# Substitutions in a minibinder against a response regulator receiver protein

The target is a response regulator receiver protein from Halobacteria.

Target sequence: MGHDQNPTLLVVDDEREVADAYALRLRQRYDDVRTAYGGEECLHEMDDTVDVVLLDRRMPFSGDKVLTEIRDRGHDCQVIMVTAVNPGFDIVDMPFDDYLCKPIEKDDLFAAIEQQVTAASYDDPLSEFFSLTAKLSVLEAEHTPEQLEESSEYVRMQRRVAKLREGLEVPREDFERMVETFTAINRGEG

Starting binder sequence: MSRFRKFLALLARFFVFLLRQARRENPGANGREARRSRQRIIRQARQFVFSTLEAFLEREREEQ

Backbone model:
Amino acid sequence: MGHDQNPTLLVVDDEREVADAYALRLRQRYDDVRTAYGGEECLHEMDDTVDVVLLDRRMPFSGDKVLTEIRDRGHDCQVIMVTAVNPGFDIVDMPFDDYLCKPIEKDDLFAAIEQQVTAASYDDPLSEFFSLTAKLSVLEAEHTPEQLEESSEYVRMQRRVAKLREGLEVPREDFERMVETFTAINRGEG
Amino acid sequence: MSRFRKFLALLARFFVFLLRQARRENPGANGREARRSRQRIIRQARQFVFSTLEAFLEREREEQ
Repeated sequence: MGHDQNPTLLVVDDEREVADAYALRLRQRYDDVRTAYGGEECLHEMDDTVDVVLLDRRMPFSGDKVLTEIRDRGHDCQVIMVTAVNPGFDIVDMPFDDYLCKPIEKDDLFAAIEQQVTAASYDDPLSEFFSLTAKLSVLEAEHTPEQLEESSEYVRMQRRVAKLREGLEVPREDFERMVETFTAINRGEG
Repeated sequence: MSRFRKFLALLARFFVFLLRQARRENPGANGREARRSRQRIIRQARQFVFSTLEAFLEREREEQ
């Protein structure tokens, strides 16, 4: 596939059967899929050859700590959190690239990985935009409007979105065309 | 990078619009089915945003 270059994937979950099941599924499309059955093993296996990490949050050695350590070591990998943990507003400041709530459909998993392989080449403004959409997506899906409006973290994210629009006038016709295109695709998708 | 920033502004506005639409079309607050439907629509919206961004970037490369 065009720019996917056959990335190296590392699946991290302390539940061996879960990690192995995800790895088996991923090997349908990717040649180099590795597993680590906990946070300590993940950090031992981690090096600059790993392109995408699929990281569970709820482990004895916390996935949140693993994420922090990966970033502190300066690894340039993309990190997708893959977990049954419902996202709280603590995720706003977490340095992951995407967040997927289990159970995850196969097509969604493959799409998320492909997106991160592409996003690895993004400059800082694109990376920030993409990260913001990931966080907004999960928080909007899991929280009521009242909960969102009461969260200082969510309000801060909305300010980030507003800043992306600051001083820029977007033609109404361009916006309406984008809505029409999405509606046509969504209708076909069902 | 005026074209690029205008494009990001368009995508940001569009994504927020889609989040609000998903909320309006799925008003059931706590049903498991309503949550799954919301998640699905929001994932589709994000995929569309990603695809639109990639098409824009591809055109920029070809024009340079």

All structures and binding outcomes here are computed predictions, not measurements.

## Variant 1: Arg46 to Lys, Phe50 to Leu

With Arg46 changed to Lys and Phe50 to Leu, would the binder hold the target more firmly?

Result: No, far less firmly, according to the prediction. In the starting design, Arg46 forms a salt bridge with target Asp98 and hydrogen bonds to Thr133 and the Phe130 backbone. Phe50 rests against target Gln115, Thr118 and Phe130. Lysine has fewer hydrogen-bonding groups and leucine less surface, so either could be responsible, but the variant cannot be placed reliably on the target.

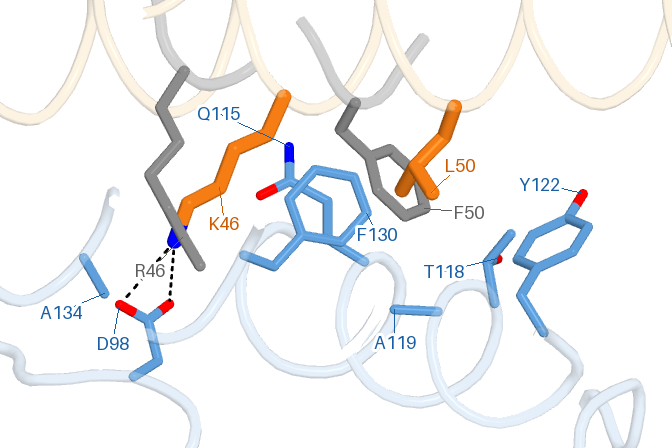
Arg46 to Lys and Phe50 to Leu, with old side chains in gray, new ones in orange and target residues, including Asp98 and Phe130, in blue. In every panel, a dashed line is a polar contact in that particular model; the discussion ignores those that don't recur across predictions.

## Variant 2: Arg38 to Met, Ile42 to Arg

Is changing Arg38 to Met and Ile42 to Arg harmful or helpful to the complex?

Result: Harmful, as modelled. Arg38 hydrogen bonds to the backbone of target Ala141, which a methionine side chain cannot do. Ile42 lies against target Ser137, Glu140 and Ala141. The new contacts are uncertain, and the starting design is kept.

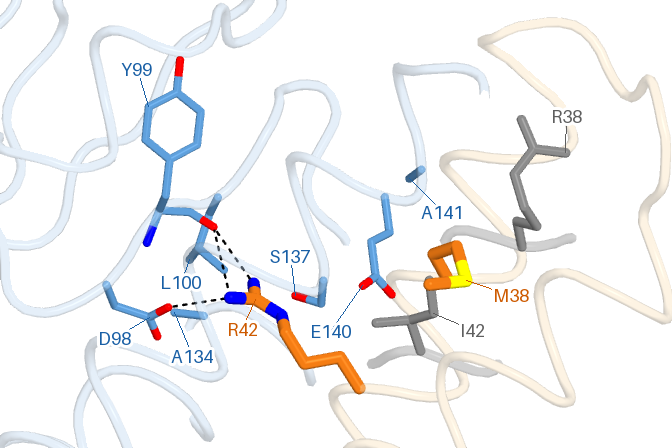
Arg38 to Met and Ile42 to Arg, with target Ser137, Glu140 and Ala141.

## Variant 3: Phe17 to Trp, Arg23 to Glu

Could Phe17 to Trp and Arg23 to Glu cost the binder some of its grip?

Result: Yes, the predicted grip loosens greatly. Phe17 touches target Phe175 and Val179, while Arg23 forms a salt bridge with target Glu140. No dependable arrangement emerges for the variant, but glutamate could repel Glu140, and tryptophan may be too bulky.

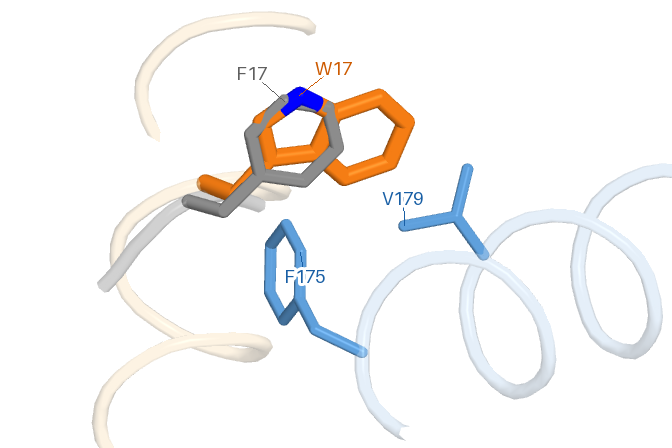
Phe17 to Trp, with target Phe175 and Val179.

## Variant 4: Leu8 to Asp, Gln47 to Asn

Do Leu8 to Asp and Gln47 to Asn make this a weaker binder?

Result: Yes, it is predicted to be much weaker. Leu8 sits against target Phe129, and Gln47 hydrogen bonds to target Gln115. Burying a charge beside an aromatic ring is probably costly, and the shorter asparagine may not reach its partner, though the modelled complex is too uncertain to confirm either.

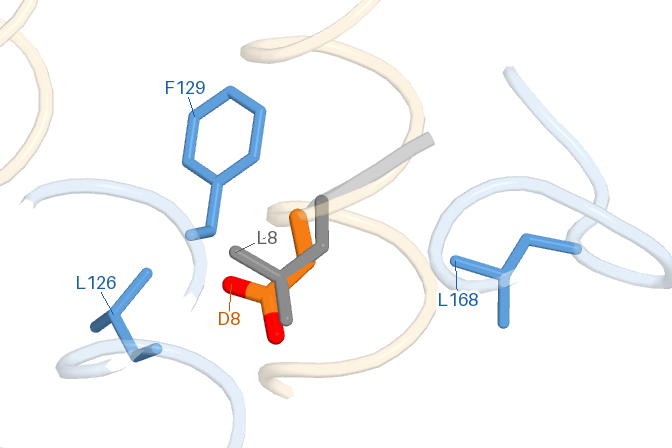
Leu8 to Asp, with target Leu126, Phe129 and Leu168.

## Variant 5: Phe15 to Asp, Arg46 to Ile

Consider Phe15 to Asp with Arg46 to Ile. Does the pair raise, lower or preserve binding?

Result: It sharply lowers predicted binding. Phe15 covers target Thr133 and Leu136, a largely nonpolar surface ill suited to aspartate. Isoleucine cannot reproduce the salt bridge from Arg46 to target Asp98. Both losses are plausible causes, but where this variant sits is unresolved.

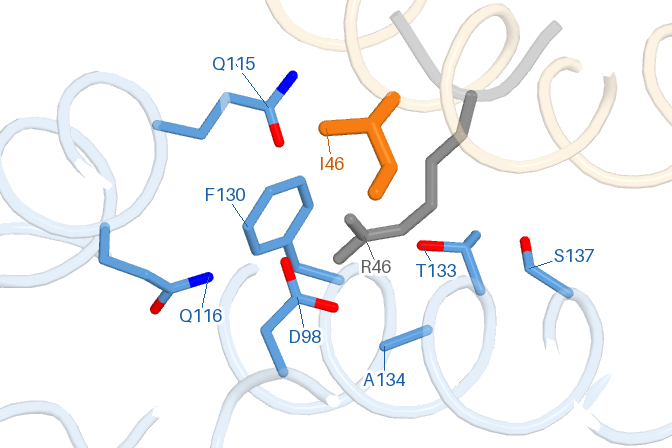
Arg46 to Ile, overlaid on the earlier design's pose, with target Asp98, Phe130 and Thr133.

## Variant 6: Phe17 to Tyr, Gln39 to Glu

With Phe17 changed to Tyr and Gln39 to Glu, would the binder hold on more firmly?

Result: No, the computed hold is far weaker. Gln39 hydrogen bonds to target Glu142, so glutamate here could bring two negative charges together. Tyrosine adds a hydroxyl that may fit poorly beside target Phe175 and Val179. Neither idea can be checked without a trustworthy structure of the variant.

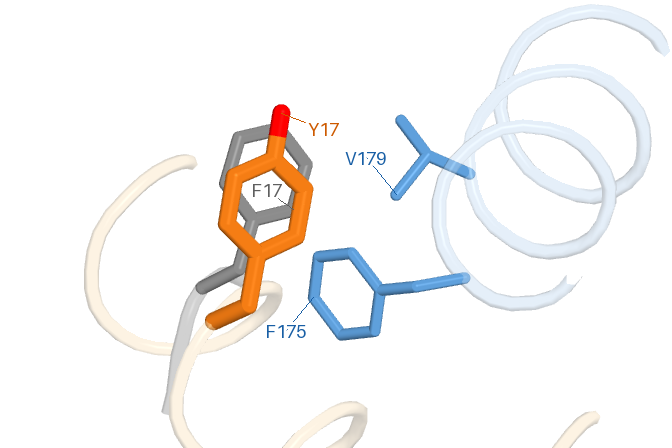
Phe17 to Tyr, with target Phe175 and Val179.

## Variant 7: Leu8 to Phe, Arg43 to Trp

Is changing Leu8 to Phe and Arg43 to Trp harmful or helpful?

Result: Neither; the prediction is roughly neutral. Phe8 keeps the contact with target Phe129 and adds Leu164. Arg43 only grazes target Tyr99 and Leu100, whereas Trp43 lies against target Asp108 and hydrogen bonds to it. However, binder Arg46 loses its hydrogen bonds to target Phe130 and Thr133, so gains and losses may cancel. The starting design remains the best design so far.

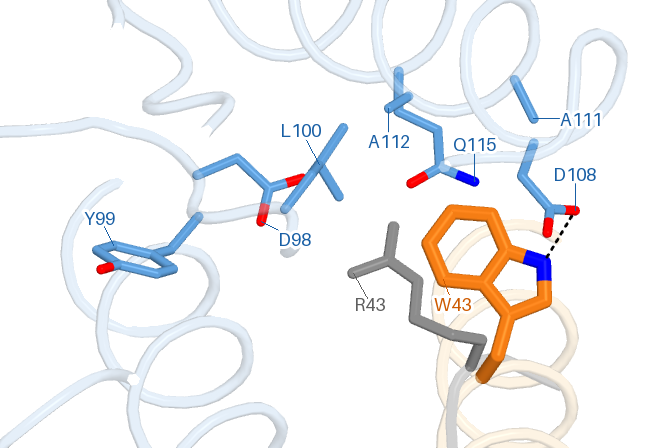
Arg43 to Trp, with target Tyr99, Leu100 and Asp108.

## Variant 8: Leu18 to Phe, Arg23 to Phe

Could Leu18 to Phe and Arg23 to Phe cost the binder some grip?

Result: Yes, the modelled grip loosens markedly. Leu18 meets target Phe182, where a rigid ring may not fit. Phenylalanine at binder position 23, like glutamate earlier, gives up the salt bridge to target Glu140. That shared loss may matter, although neither variant settles into a clear binding position.

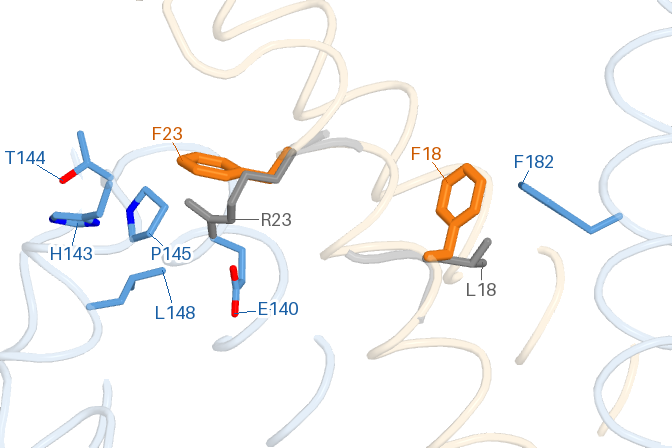
Leu18 to Phe and Arg23 to Phe, with target Glu140, Pro145 and Phe182.

## Variant 9: Phe50 to Leu, Leu57 to Met

Do Phe50 to Leu and Leu57 to Met make this a weaker binder?

Result: Yes, weaker in the prediction. Leu57 only brushes target Tyr122 and Leu126, whereas Phe50 sits against target Gln115, Thr118 and Phe130. Losing the ring is therefore the likelier cause, but the new contacts are unknown and methionine could contribute.

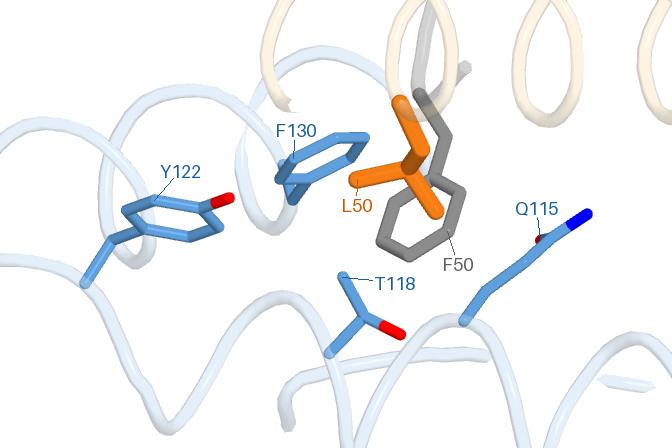
Phe50 to Leu, with target Gln115, Thr118, Tyr122 and Phe130.

## Variant 10: Ile42 to Arg, Thr52 to Gln

Consider Ile42 to Arg with Thr52 to Gln. Does the pair raise, lower or preserve binding?

Result: It raises predicted binding. Arg42 keeps isoleucine's contacts with target Ser137, Glu140 and Ala141, and its charge may suit this acidic neighbourhood. Thr52 hardly reaches target Met178, but the longer Gln52 rests against it. Elsewhere, binder Arg13 gains contact with target Val170, and binder Arg35 hydrogen bonds to target Asn86.

Neither substitution can be credited alone, but the fit of Arg42 here suggests that losing Arg38 is the problem in variant 2. Arg42 and Gln52 are carried forward in the best design so far.

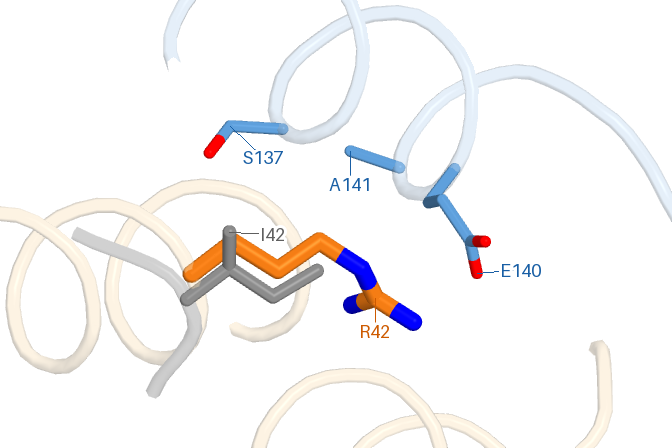
Ile42 to Arg, with target Ser137, Glu140 and Ala141.

## Variant 11: Ala12 to Gln, Arg46 to Lys

With Ala12 changed to Gln and Arg46 to Lys, would this updated binder hold on more firmly?

Result: No, it is expected to hold far less firmly. Ala12 lies against target Arg165, perhaps leaving no room for glutamine. Lys46 keeps the positive charge but probably cannot link target Asp98, Phe130 and Thr133 at once, as arginine does. The variant's placement is too doubtful to separate these explanations.

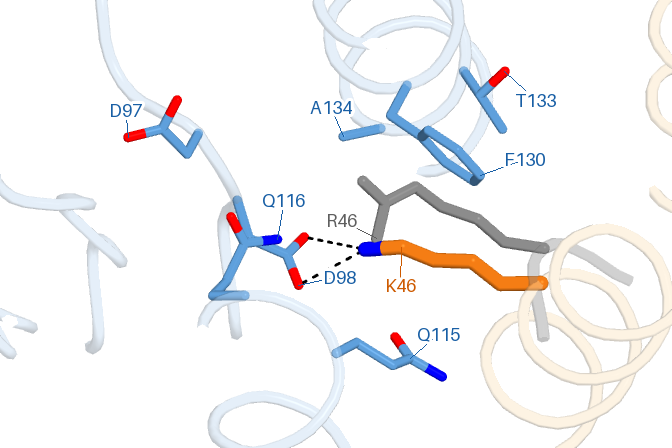
Arg46 to Lys, with target Asp98, Phe130 and Thr133.

## Variant 12: Lys6 to Arg, Gln47 to Asp

Is changing Lys6 to Arg and Gln47 to Asp harmful or helpful?

Result: Very harmful, as computed. In the best design so far, Lys6 only skims target Leu168, and Gln47 is now in marginal contact with target Ala111 and Gln115. These light contacts do not explain so large a loss, and the variant gives no reliable structure to inspect.

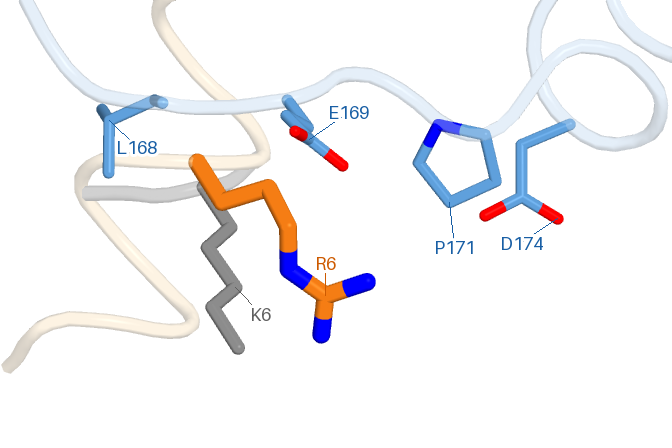
Lys6 to Arg, overlaid on the earlier design's pose, with target Leu168, Glu169 and Asp174.

## Variant 13: Arg13 to Ala, Arg46 to Met

Could Arg13 to Ala and Arg46 to Met cost the binder some grip?

Result: Yes, the predicted grip becomes much looser. Ala13 removes a positive charge near target Arg165, but keeps only the contact with target Phe175. Met46 loses arginine's salt bridge and hydrogen bonds and scarcely meets the target. Binder Arg42 takes over the pairing with target Asp98, apparently without making up the loss. Neither substitution is kept from this variant.

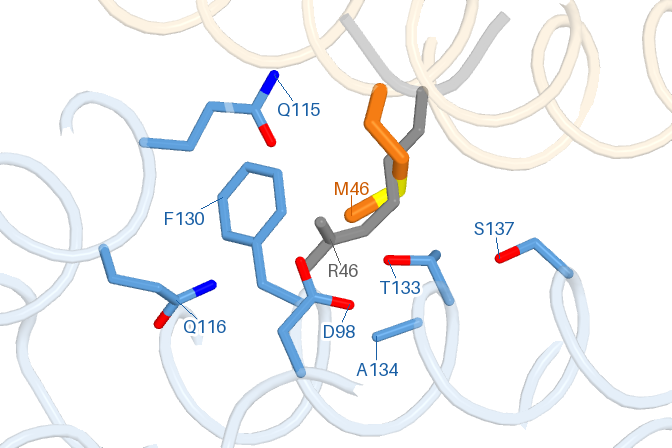
Arg46 to Met, with target Asp98, Gln115, Phe130 and Thr133.

## Variant 14: Phe17 to Tyr, Phe50 to Leu

Do Phe17 to Tyr and Phe50 to Leu make this a weaker binder?

Result: Yes, far weaker in the model. Phe17 contacts target Phe175 and Val179, and Phe50 contacts target Gln115 and Phe130. Their replacements cannot be located with confidence. Both substitutions also appear in earlier weakened variants, suggesting that these sites prefer phenylalanine, though neither is tested alone.

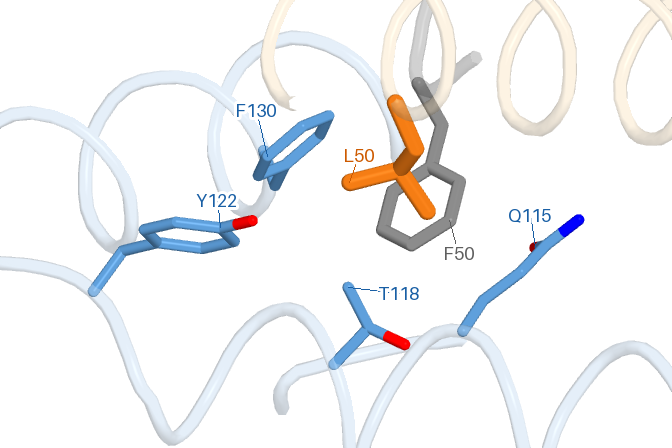
Phe50 to Leu, with target Gln115 and Phe130.

## Variant 15: Arg13 to Ala, Phe14 to Val

Consider Arg13 to Ala with Phe14 to Val. Does the pair raise, lower or preserve binding?

Result: It raises computed binding, and both substitutions are kept. Ala13 still touches target Arg165, Val170 and Phe175, probably with relief from the repulsion between two arginines. Val14 retains target Phe175 and Met178 but gives up Val179 and Phe182. Binder Ile41 and Gln44 now reach Phe182, perhaps because the smaller valine leaves room.

Either substitution could drive the gain. Since Ala13 is accommodated here, Met46 is the likelier cause of the loss in variant 13.

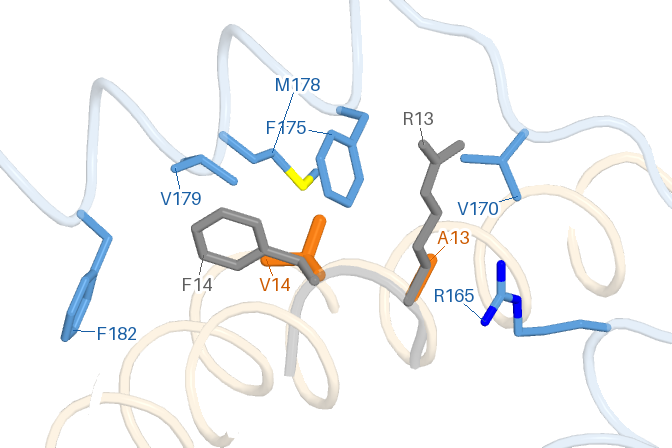
Arg13 to Ala and Phe14 to Val, with target Arg165, Phe175, Met178 and Phe182.

## Arg13 to Ala, Phe14 to Val, Ile42 to Arg and Thr52 to Gln together

Variant 15, carrying these four substitutions, is the best design overall and is predicted to bind far better than the starting design.

Final sequence: MSRFRKFLALLAAVFVFLLRQARRENPGANGREARRSRQRIRRQARQFVFSQLEAFLEREREEQ

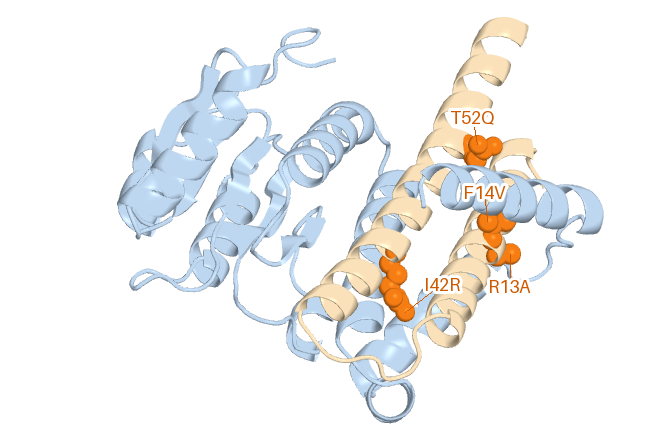
The final complex, with the target in pale blue, the binder in pale orange and the substituted side chains as orange spheres.

## What this target wants from a binder

On the binder's first helix, the predictions favor a nonpolar face: Leu8 against target Phe129, Phe15 against Leu136, and Leu10, Phe17 and Leu18 along the target patch of Phe175, Met178, Val179 and Phe182. The smaller Ala13 and Val14 are favored as a pair.

On the second helix, Arg46 appears central, linking target Asp98, Phe130 and Thr133; every variant replacing it fares far worse, though always alongside another substitution. The predictions also favor keeping Phe50 against target Phe130 and combining Arg42 with Gln52. Near target Glu140, Ala141 and Glu142, they favor positive or neutral hydrogen-bond donors, supplied by binder Arg23, Arg38 and Gln39.

They argue against acidic side chains at binder positions 8, 15, 23, 39 and 47, larger rings at 17, and probably a positive charge beside target Arg165. Because every variant changes two residues, each single-position preference remains an inference.